The target was a helix-turn-helix domain-containing protein from Bacillota.

Target sequence: MDVAKKIRIMLVEENLKIIDLADRLNTSHQNISAKLKRNNFSVKEMEQIAEVLGYDLEINFTKNKK

Starting antibody Fv, numbered sequentially along each chain: VH: EVQLQESGPGLVKPSETLSLTCTVSGFSLTTKVVSWVRQPPGKGLEWLGVMWLGISATYNSVFKSRLTISKDNSKNQVSLKLSSVTAADTAVYYCARNGRYGRALAYWGQGTLVTVSS VL: DIVLTQSPDSLAVSLGERATINCRASESLYRGNRNSLHWFQQKPGQPPKLLIYRASNRASGIPDRFSGSGSRTDFTLTISSLQAEDVAVYYCHQTFSDIQTFGGGTKVEIK

Folding the sequences together gives this model.
């Protein structure tokens, strides 16, 4: 799952830059950029990003049938 | 249970700084943002700003030069300071928080009246 | 900043009759298949209470006589059968922008 791609789309929709996101999260531009490149986000980090960008985070696990 | 409670002095002299505290419980300021809203007597609601998860805030453009919002995560407190107050700043001041699934400002404190008077 | 213009400023409606409140935004509030327009009820001495979020969704515990409709710039709050406890001031509110705003309010009274 490409969480980094979704976050980039959200930033474009909100007309915000990575530095704005980093500022709202109290972290560096470099740290957010590194996480976006590696697609390396914890669930807690995704919740915080959703909070400061005004999105709901939903995570679904669907049992594999058949 | 999500709760927010405003506190501070009810009377402030003109030209001084209005200082309020919102004490929260039932959630963490590390994961939820808190907004300030005010209402002058007999008038409508005015959004003042939001405290982000870090040390920055976004402010209503009308108040930006006089308004500071800050927080202390360990004390569960969000603070509001409005400098150089006049009688026009007399209002009930609320803190509020979003709910889940798009429920904007679903949780409010009871509000605290601040009167600016000589 | 996004200006929300409510109409009418005040409204007198007989018990059991329909009350209709309008909110017009200075720019579209539509993004991501959603409208970031919300409705609040406020009674004297109380904080505002969320009624409707995202234009048309009732908040928890809100009676089904309250409904919201509209999209983009034009929104409506409808109280299908006014009750005595519905006497209040009603506000629209937008969260489309980082700088949020409220409408001027509509006072609803019993005729």
């Amino acid at each position: 799952m490409d969480v980094a791609k979704k976050i980039r789309i959200m930033l474009v929709e909100e007309n915000l830059k990575i530095i704005d996101l980093a500022d709202r999260l109290n972290t560096s531009h470099q740290n957010i950029s590194a996480k976006l490149k590696r697609n390396n986000f914890s669930v807690k980090e995704m919740e915080q990003i959703a909070e400061v960008l005004g999105y709901d985070l939903e995570i679904n696990f669907t049992k594999n049938k058949k | 249970e999500v709760q927010l409670q405003e506190s501070g002095p009810g009377l402030v002299k003109p030209s001084e700084t209005l200082s309020l505290t919102c004490t929260v419980s039932g959630f963490s300021l590390t994961t939820k943002v808190v907004s300030w809203v005010r209402q002058p007597p007999g008038k409508g609601l005015e959004w003042l700003g939001v405290m982000w998860l870090g040390i920055s805030a976004t402010y209503n453009s009308v108040f930006k030069s006089r308004l500071t919002i800050s927080k202390d995560n360990s004390k569960n407190q969000v603070s509001l300071k409005l400098s150089s107050v006049t009688a026009a700043d007399t209002a009930v001041y609320y803190c509020a928080r979003n709910g889940r699934y798009g429920r904007a400002l679903a949780y409010w404190g009871q509000g605290t009246l601040v009167t600016v008077s000589s | 900043d996004i200006v929300l213009t409510q109409s009418p400023d005040s409204l007198a409606v007989s018990l059991g009759e329909r009350a209709t409140i309008n909110c017009r935004a200075s720019e579209s509030l539509y993004r991501g298949n959603r409208n970031s327009l919300h409705w609040f009820q406020q009674k004297p001495g109380q904080p505002p209470k969320l009624l409707i979020y995202r234009a048309s969704n009732r908040a928890s515990g809100i009676p089904d006589r309250f409904s919201g409709s509209g999209s983009r710039t034009d929104f409506t709050l409808t109280i299908s059968s006014l009750q005595a406890e519905d006497v209040a001031v009603y506000y629209c509110h937008q969260t489309f922008s980082d700088i949020q705003t409220f409408g001027g309010g509509t006072k609803v009274e019993i005729k």

Every structure and binding outcome here was computed, and none was measured.

## Trial 1: heavy 31 and 54, light 98

The heavy T31D + heavy G54T + light D98W variant was predicted to associate far less readily than the starting design, which remained the incumbent. Heavy D31 gained a salt bridge with target K44, but target R24 lost both its backbone hydrogen bond with heavy 54 and its salt bridge with light 98. The tryptophan's new packing apparently did not compensate, though no single edit could be blamed.

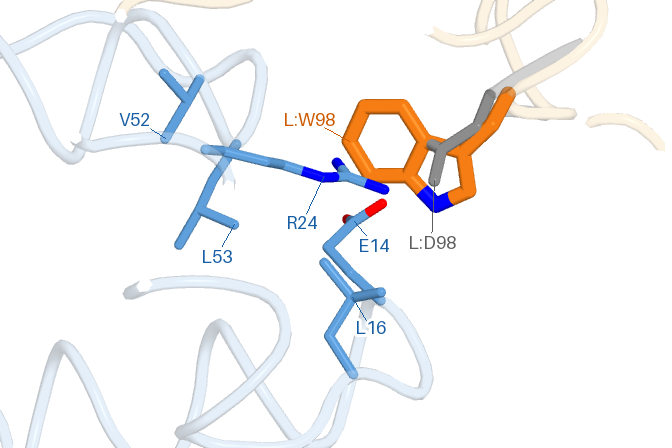
Light D98W near target E14, L16, R24 and L53, with the old side chain gray, the new one orange and target residues blue. Throughout, dashed lines are the polar contacts of just the one model drawn; the discussion ignores those that don't recur across predictions.

## Trial 2: heavy 54

With heavy G54H, modelled binding came out far weaker than for the incumbent. Histidine contacted target L25 and N26 but gave up glycine's backbone hydrogen bond with target R24, and nearby heavy S56 lost a bond to target D23. This suggested that CDR-H2 had little room for a side chain here.

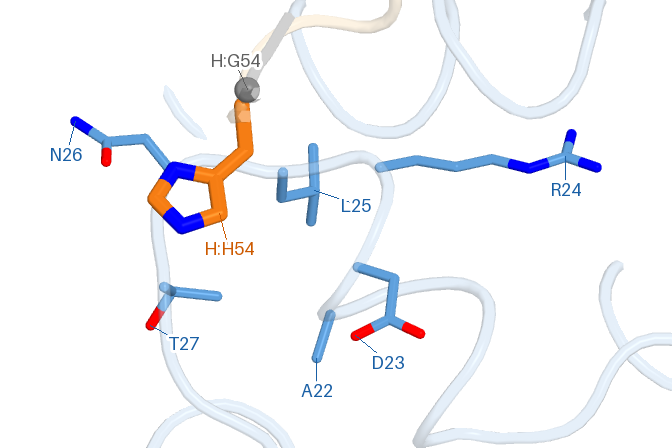
Heavy G54H beside target D23, R24, L25 and N26.

## Trial 3: heavy 54 and 101

Heavy G54L + heavy Y101H left the antibody with a much looser predicted grip. Glycine had bonded to the target R24 backbone, and tyrosine had rested against target D56 and E58. The variant could not be placed reliably, so there were no new contacts to interpret.

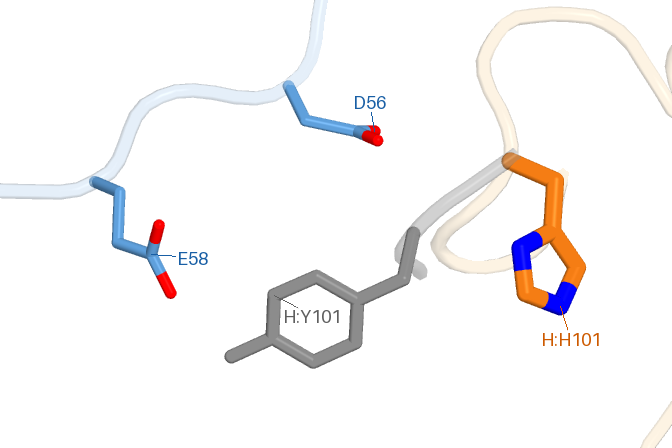
Heavy Y101H with target D56 and E58.

## Trial 4: heavy 33, light 98

Next came heavy V33I + light D98Q, which improved predicted binding and became the incumbent. The larger isoleucine kept valine's packing and backbone hydrogen bond with target E51, while glutamine replaced the salt bridge to target R24 with a neutral hydrogen bond. These contacts did not clearly explain the gain, and neither edit was tested alone.

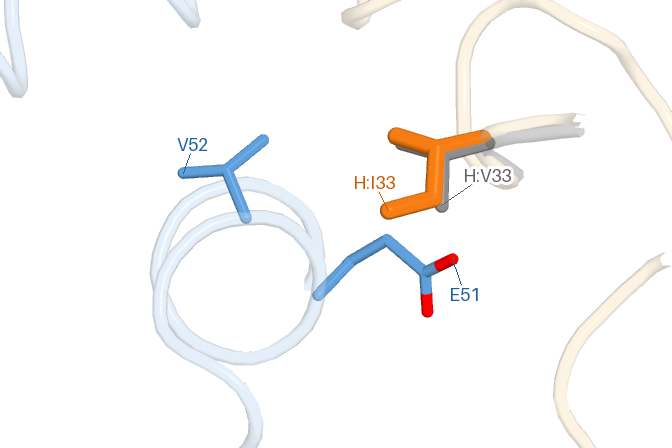
Heavy V33I beside target E51 and V52.

## Trial 5: heavy 53 and 103, light 32

When introduced together, heavy L53I + heavy R103F + light G32A strengthened computed binding, and all three were carried forward. Heavy R103 had made no lasting contact, whereas phenylalanine lay against target V52, L53 and G54 at the end of a helix. Heavy I53 kept leucine's contacts and added target L25, and light A32 reached target E13. The extra nonpolar packing plausibly outweighed heavy Y101's lost contacts with target D56, but the credit belonged to the set.

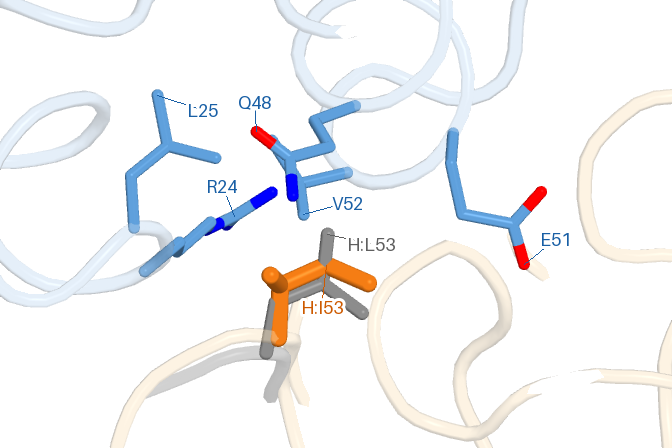
Heavy L53I among target R24, L25, Q48 and V52.

## Trial 6: heavy 98

The heavy N98R variant was predicted to associate more readily and became the incumbent. Asparagine had hydrogen-bonded to target E51. Arginine formed salt bridges with both target E51 and D56 and bonded to the backbone of target G54 and Y55. A long, positive side chain with several hydrogen bond donors seemed well matched to two acids flanking accessible backbone carbonyls.

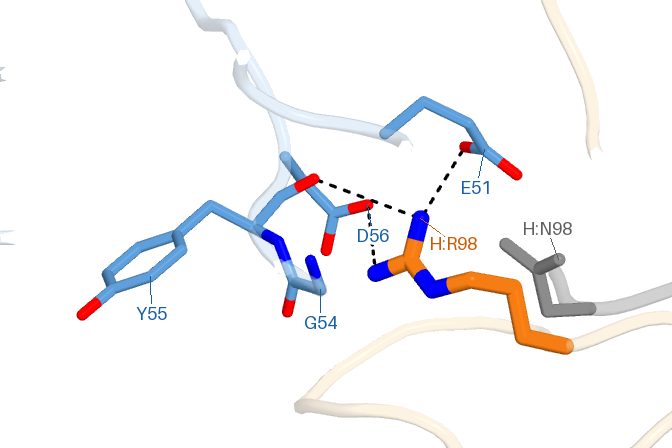
Heavy N98R with target E51, G54, Y55 and D56.

## Trial 7: heavy 56 and 103, light 31

With heavy S56A + heavy F103Y + light R31Y, predicted binding came out far weaker. Heavy Y103 kept the ring's packing and added hydrogen bonds, but alanine lacked the hydroxyl that had let serine hold target D23. Light Y31 lost arginine's contact with target E14, and light R34 lost its salt bridge with target E13. Those losses may have dominated, although the edits were not separated.

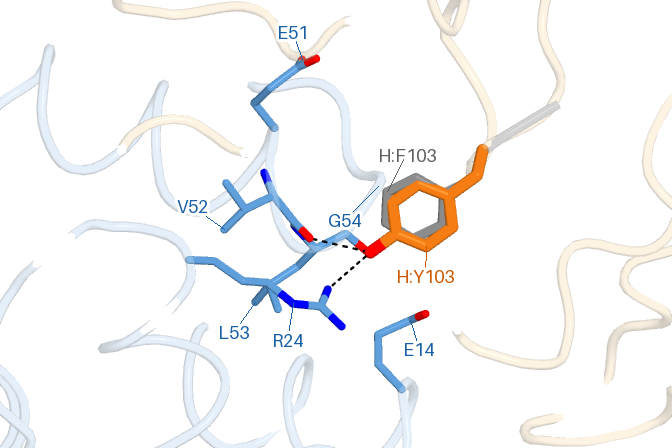
Heavy F103Y near target R24, V52, L53 and G54.

## Trial 8: heavy 53

Heavy I53V was expected to leave the antibody binding about as tightly, so the incumbent kept isoleucine. Valine preserved the backbone bond with target R24 and the packing against target L25, Q48 and V52. Isoleucine's extra carbon apparently mattered little.

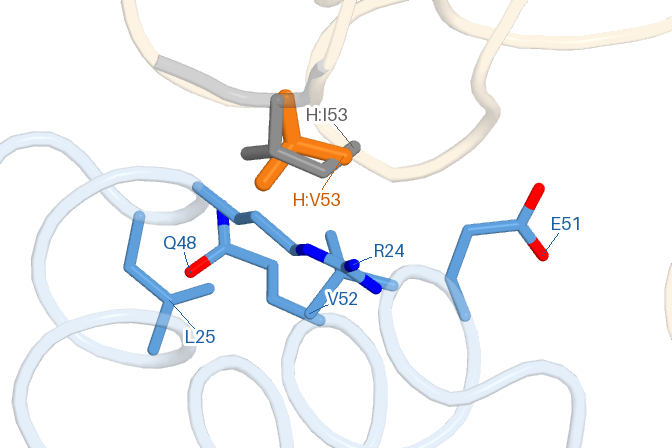
Heavy I53V among target R24, L25, Q48 and V52.

## Trial 9: heavy 102, light 34

Then came heavy G102V + light R34H, which greatly worsened modelled binding. Valine retained glycine's backbone bond with target G54. Light R34 had formed salt bridges with target E13 and E14 and a hydrogen bond with target Y55, whereas the shorter, mostly neutral histidine only grazed E14. That loss was the likelier cause, though a cost from valine could not be excluded.

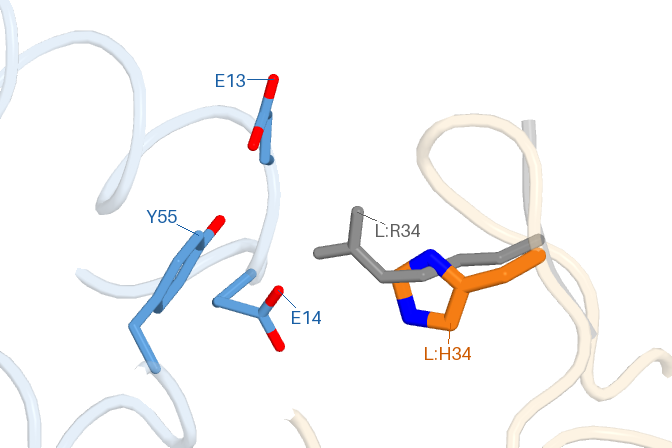
Light R34H with target E13, E14 and Y55.

## Trial 10: heavy 54, light 31

Introducing heavy G54A + light R31F impaired predicted binding. Alanine kept the backbone bond with target R24 and touched target L25 and N26, but heavy I55 and S56 each lost a contact. Even a methyl group seemed to disturb this loop. Phenylalanine may also have contributed, since it lost arginine's bond to the target E13 backbone and its contact with target E14.

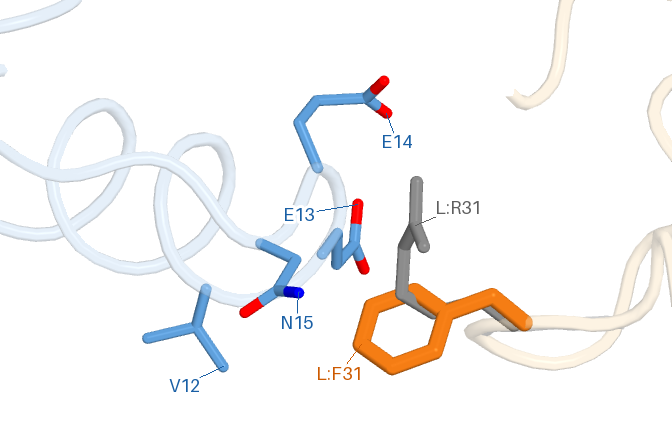
Light R31F beside target V12, E13, E14 and N15.

## Trial 11: heavy 54 and 101, light 31

The heavy G54E + heavy Y101V + light R31Y variant was predicted to associate far less readily. Both heavy 53 and 54 lost their backbone bonds with target R24, again suggesting a crowded CDR-H2. Heavy 101 was marginal to the interface before and after, while light 31 moved its hydrogen bond from the backbone of target E13 to that of V12.

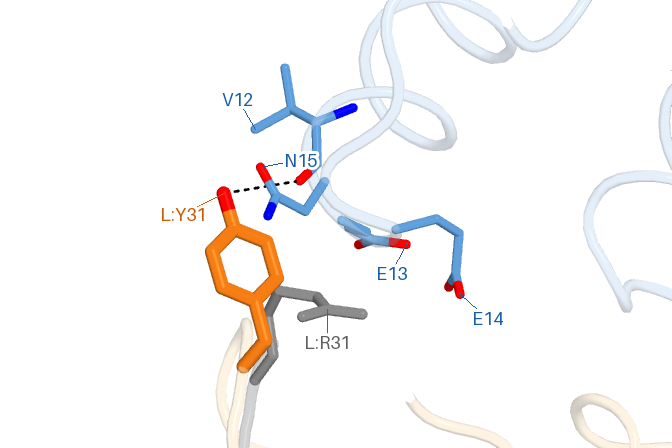
Light R31Y beside target V12, E13, E14 and N15.

## Trial 12: heavy 52, 99 and 103

With heavy W52S + heavy G99L + heavy F103A, computed binding came out far weaker. The edits removed the tryptophan covering target R24 and V52 and the phenylalanine covering target V52 to G54, and added bulk where glycine had skimmed target D56. Lost aromatic packing was a reasonable guess, but no dependable binding geometry emerged to support it.

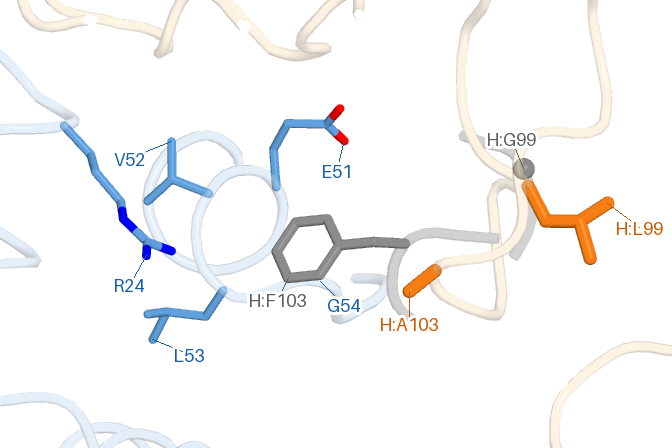
Heavy F103A + heavy G99L, laid onto the incumbent's pose, with target R24, E51, V52, L53 and G54.

## Trial 13: heavy 99

Heavy G99R left the predicted grip about as tight and was not kept. Like glycine, arginine only brushed target D56. Extra positive charge apparently offered little without a well-placed partner.

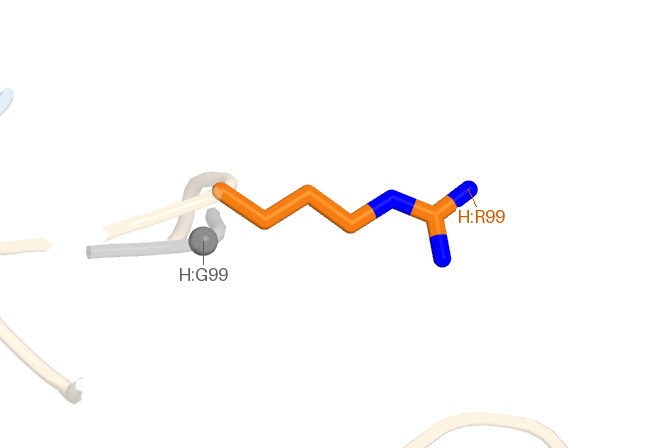
Heavy G99R, with no target residue close enough to be drawn.

## Trial 14: heavy 98 and 100, light 31

Next was heavy R98G + heavy R100N + light R31K, which worsened predicted binding. Glycine abandoned heavy R98's whole network, and asparagine lost heavy R100's salt bridge with target E58. Lysine kept most of light R31's contacts. New bonds to target D56 from heavy G102 and light R54 seemingly fell short of replacing the two heavy-chain arginines.

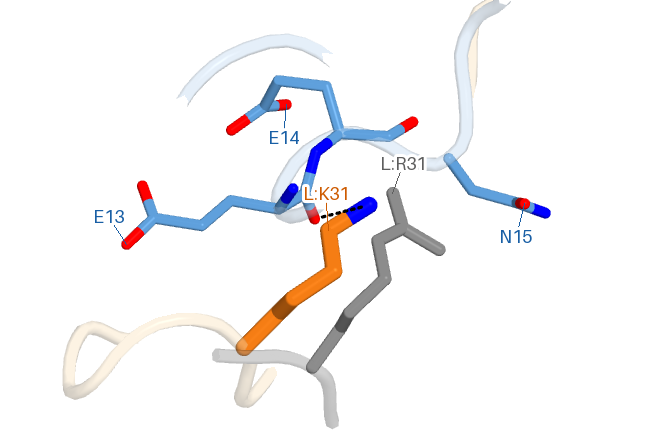
Light R31K with target E13, E14 and N15.

## Trial 15: heavy 98

When introduced alone, heavy R98S impaired modelled binding. Serine scarcely reached target E51, and both of arginine's salt bridges and its bonds to the target backbone disappeared. Together with trial 6, this pointed to a need for reach and positive charge here.

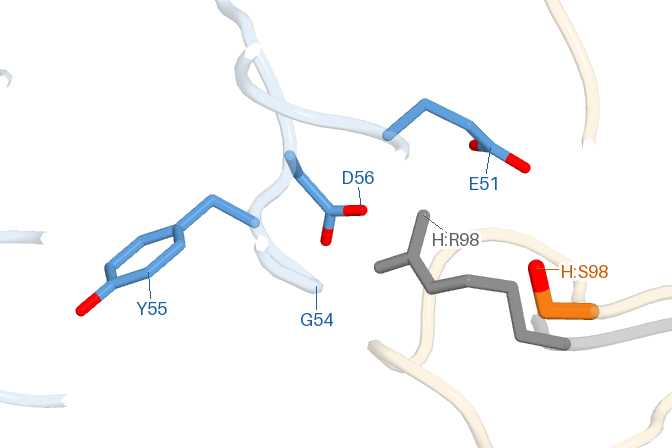
Heavy R98S with target E51, G54, Y55 and D56.

## What the predictions favored

The best design was the incumbent from trial 6, carrying heavy V33I + L53I + N98R + R103F and light G32A + D98Q. It was predicted to bind far better than the start, with a confidently modelled interface.

Final sequence: VH: EVQLQESGPGLVKPSETLSLTCTVSGFSLTTKIVSWVRQPPGKGLEWLGVMWIGISATYNSVFKSRLTISKDNSKNQVSLKLSSVTAADTAVYYCARRGRYGFALAYWGQGTLVTVSS VL: DIVLTQSPDSLAVSLGERATINCRASESLYRANRNSLHWFQQKPGQPPKLLIYRASNRASGIPDRFSGSGSRTDFTLTISSLQAEDVAVYYCHQTFSQIQTFGGGTKVEIK

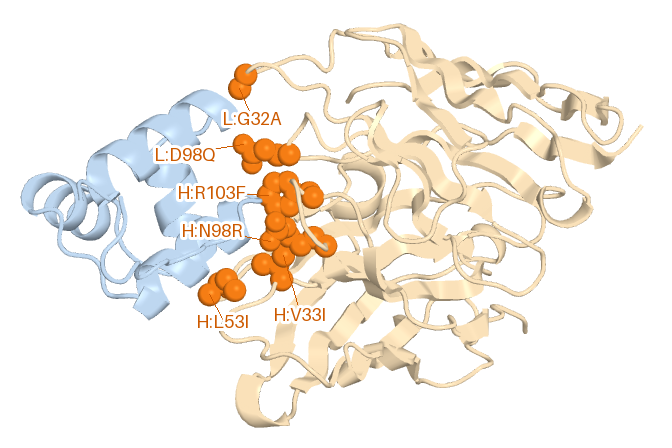
The final complex, with the target pale blue, the binder pale orange and side chains that differ from the start as orange spheres.

The predictions favored arginines placed where they could reach the target's acids. The clearest case was heavy R98, spanning target E51 and D56. Light R34 against target E13 and E14, light R31 along target E13 to N15, and heavy R100 against target E58 fitted the same picture, although they were only changed in combinations.

Around target V52, the favored design used nonpolar side chains: aromatic heavy W52 and F103, and isoleucine at heavy 53, where valine did about as well. Heavy K32 and I33 held target E51, neutral light Q98 sufficed at target R24, and the hydroxyl of heavy S56 engaged target D23. Glycine was preferred at heavy 54, probably because it let CDR-H2 lie snugly against the target R24 backbone.

The predictions argued most clearly against adding a side chain at heavy 54 or putting a short, neutral one at heavy 98, and more tentatively against removing the aromatic rings or the other contacting arginines. New contacts were generally a poor trade when they came with the loss of CDR-H2 hydrogen bonds.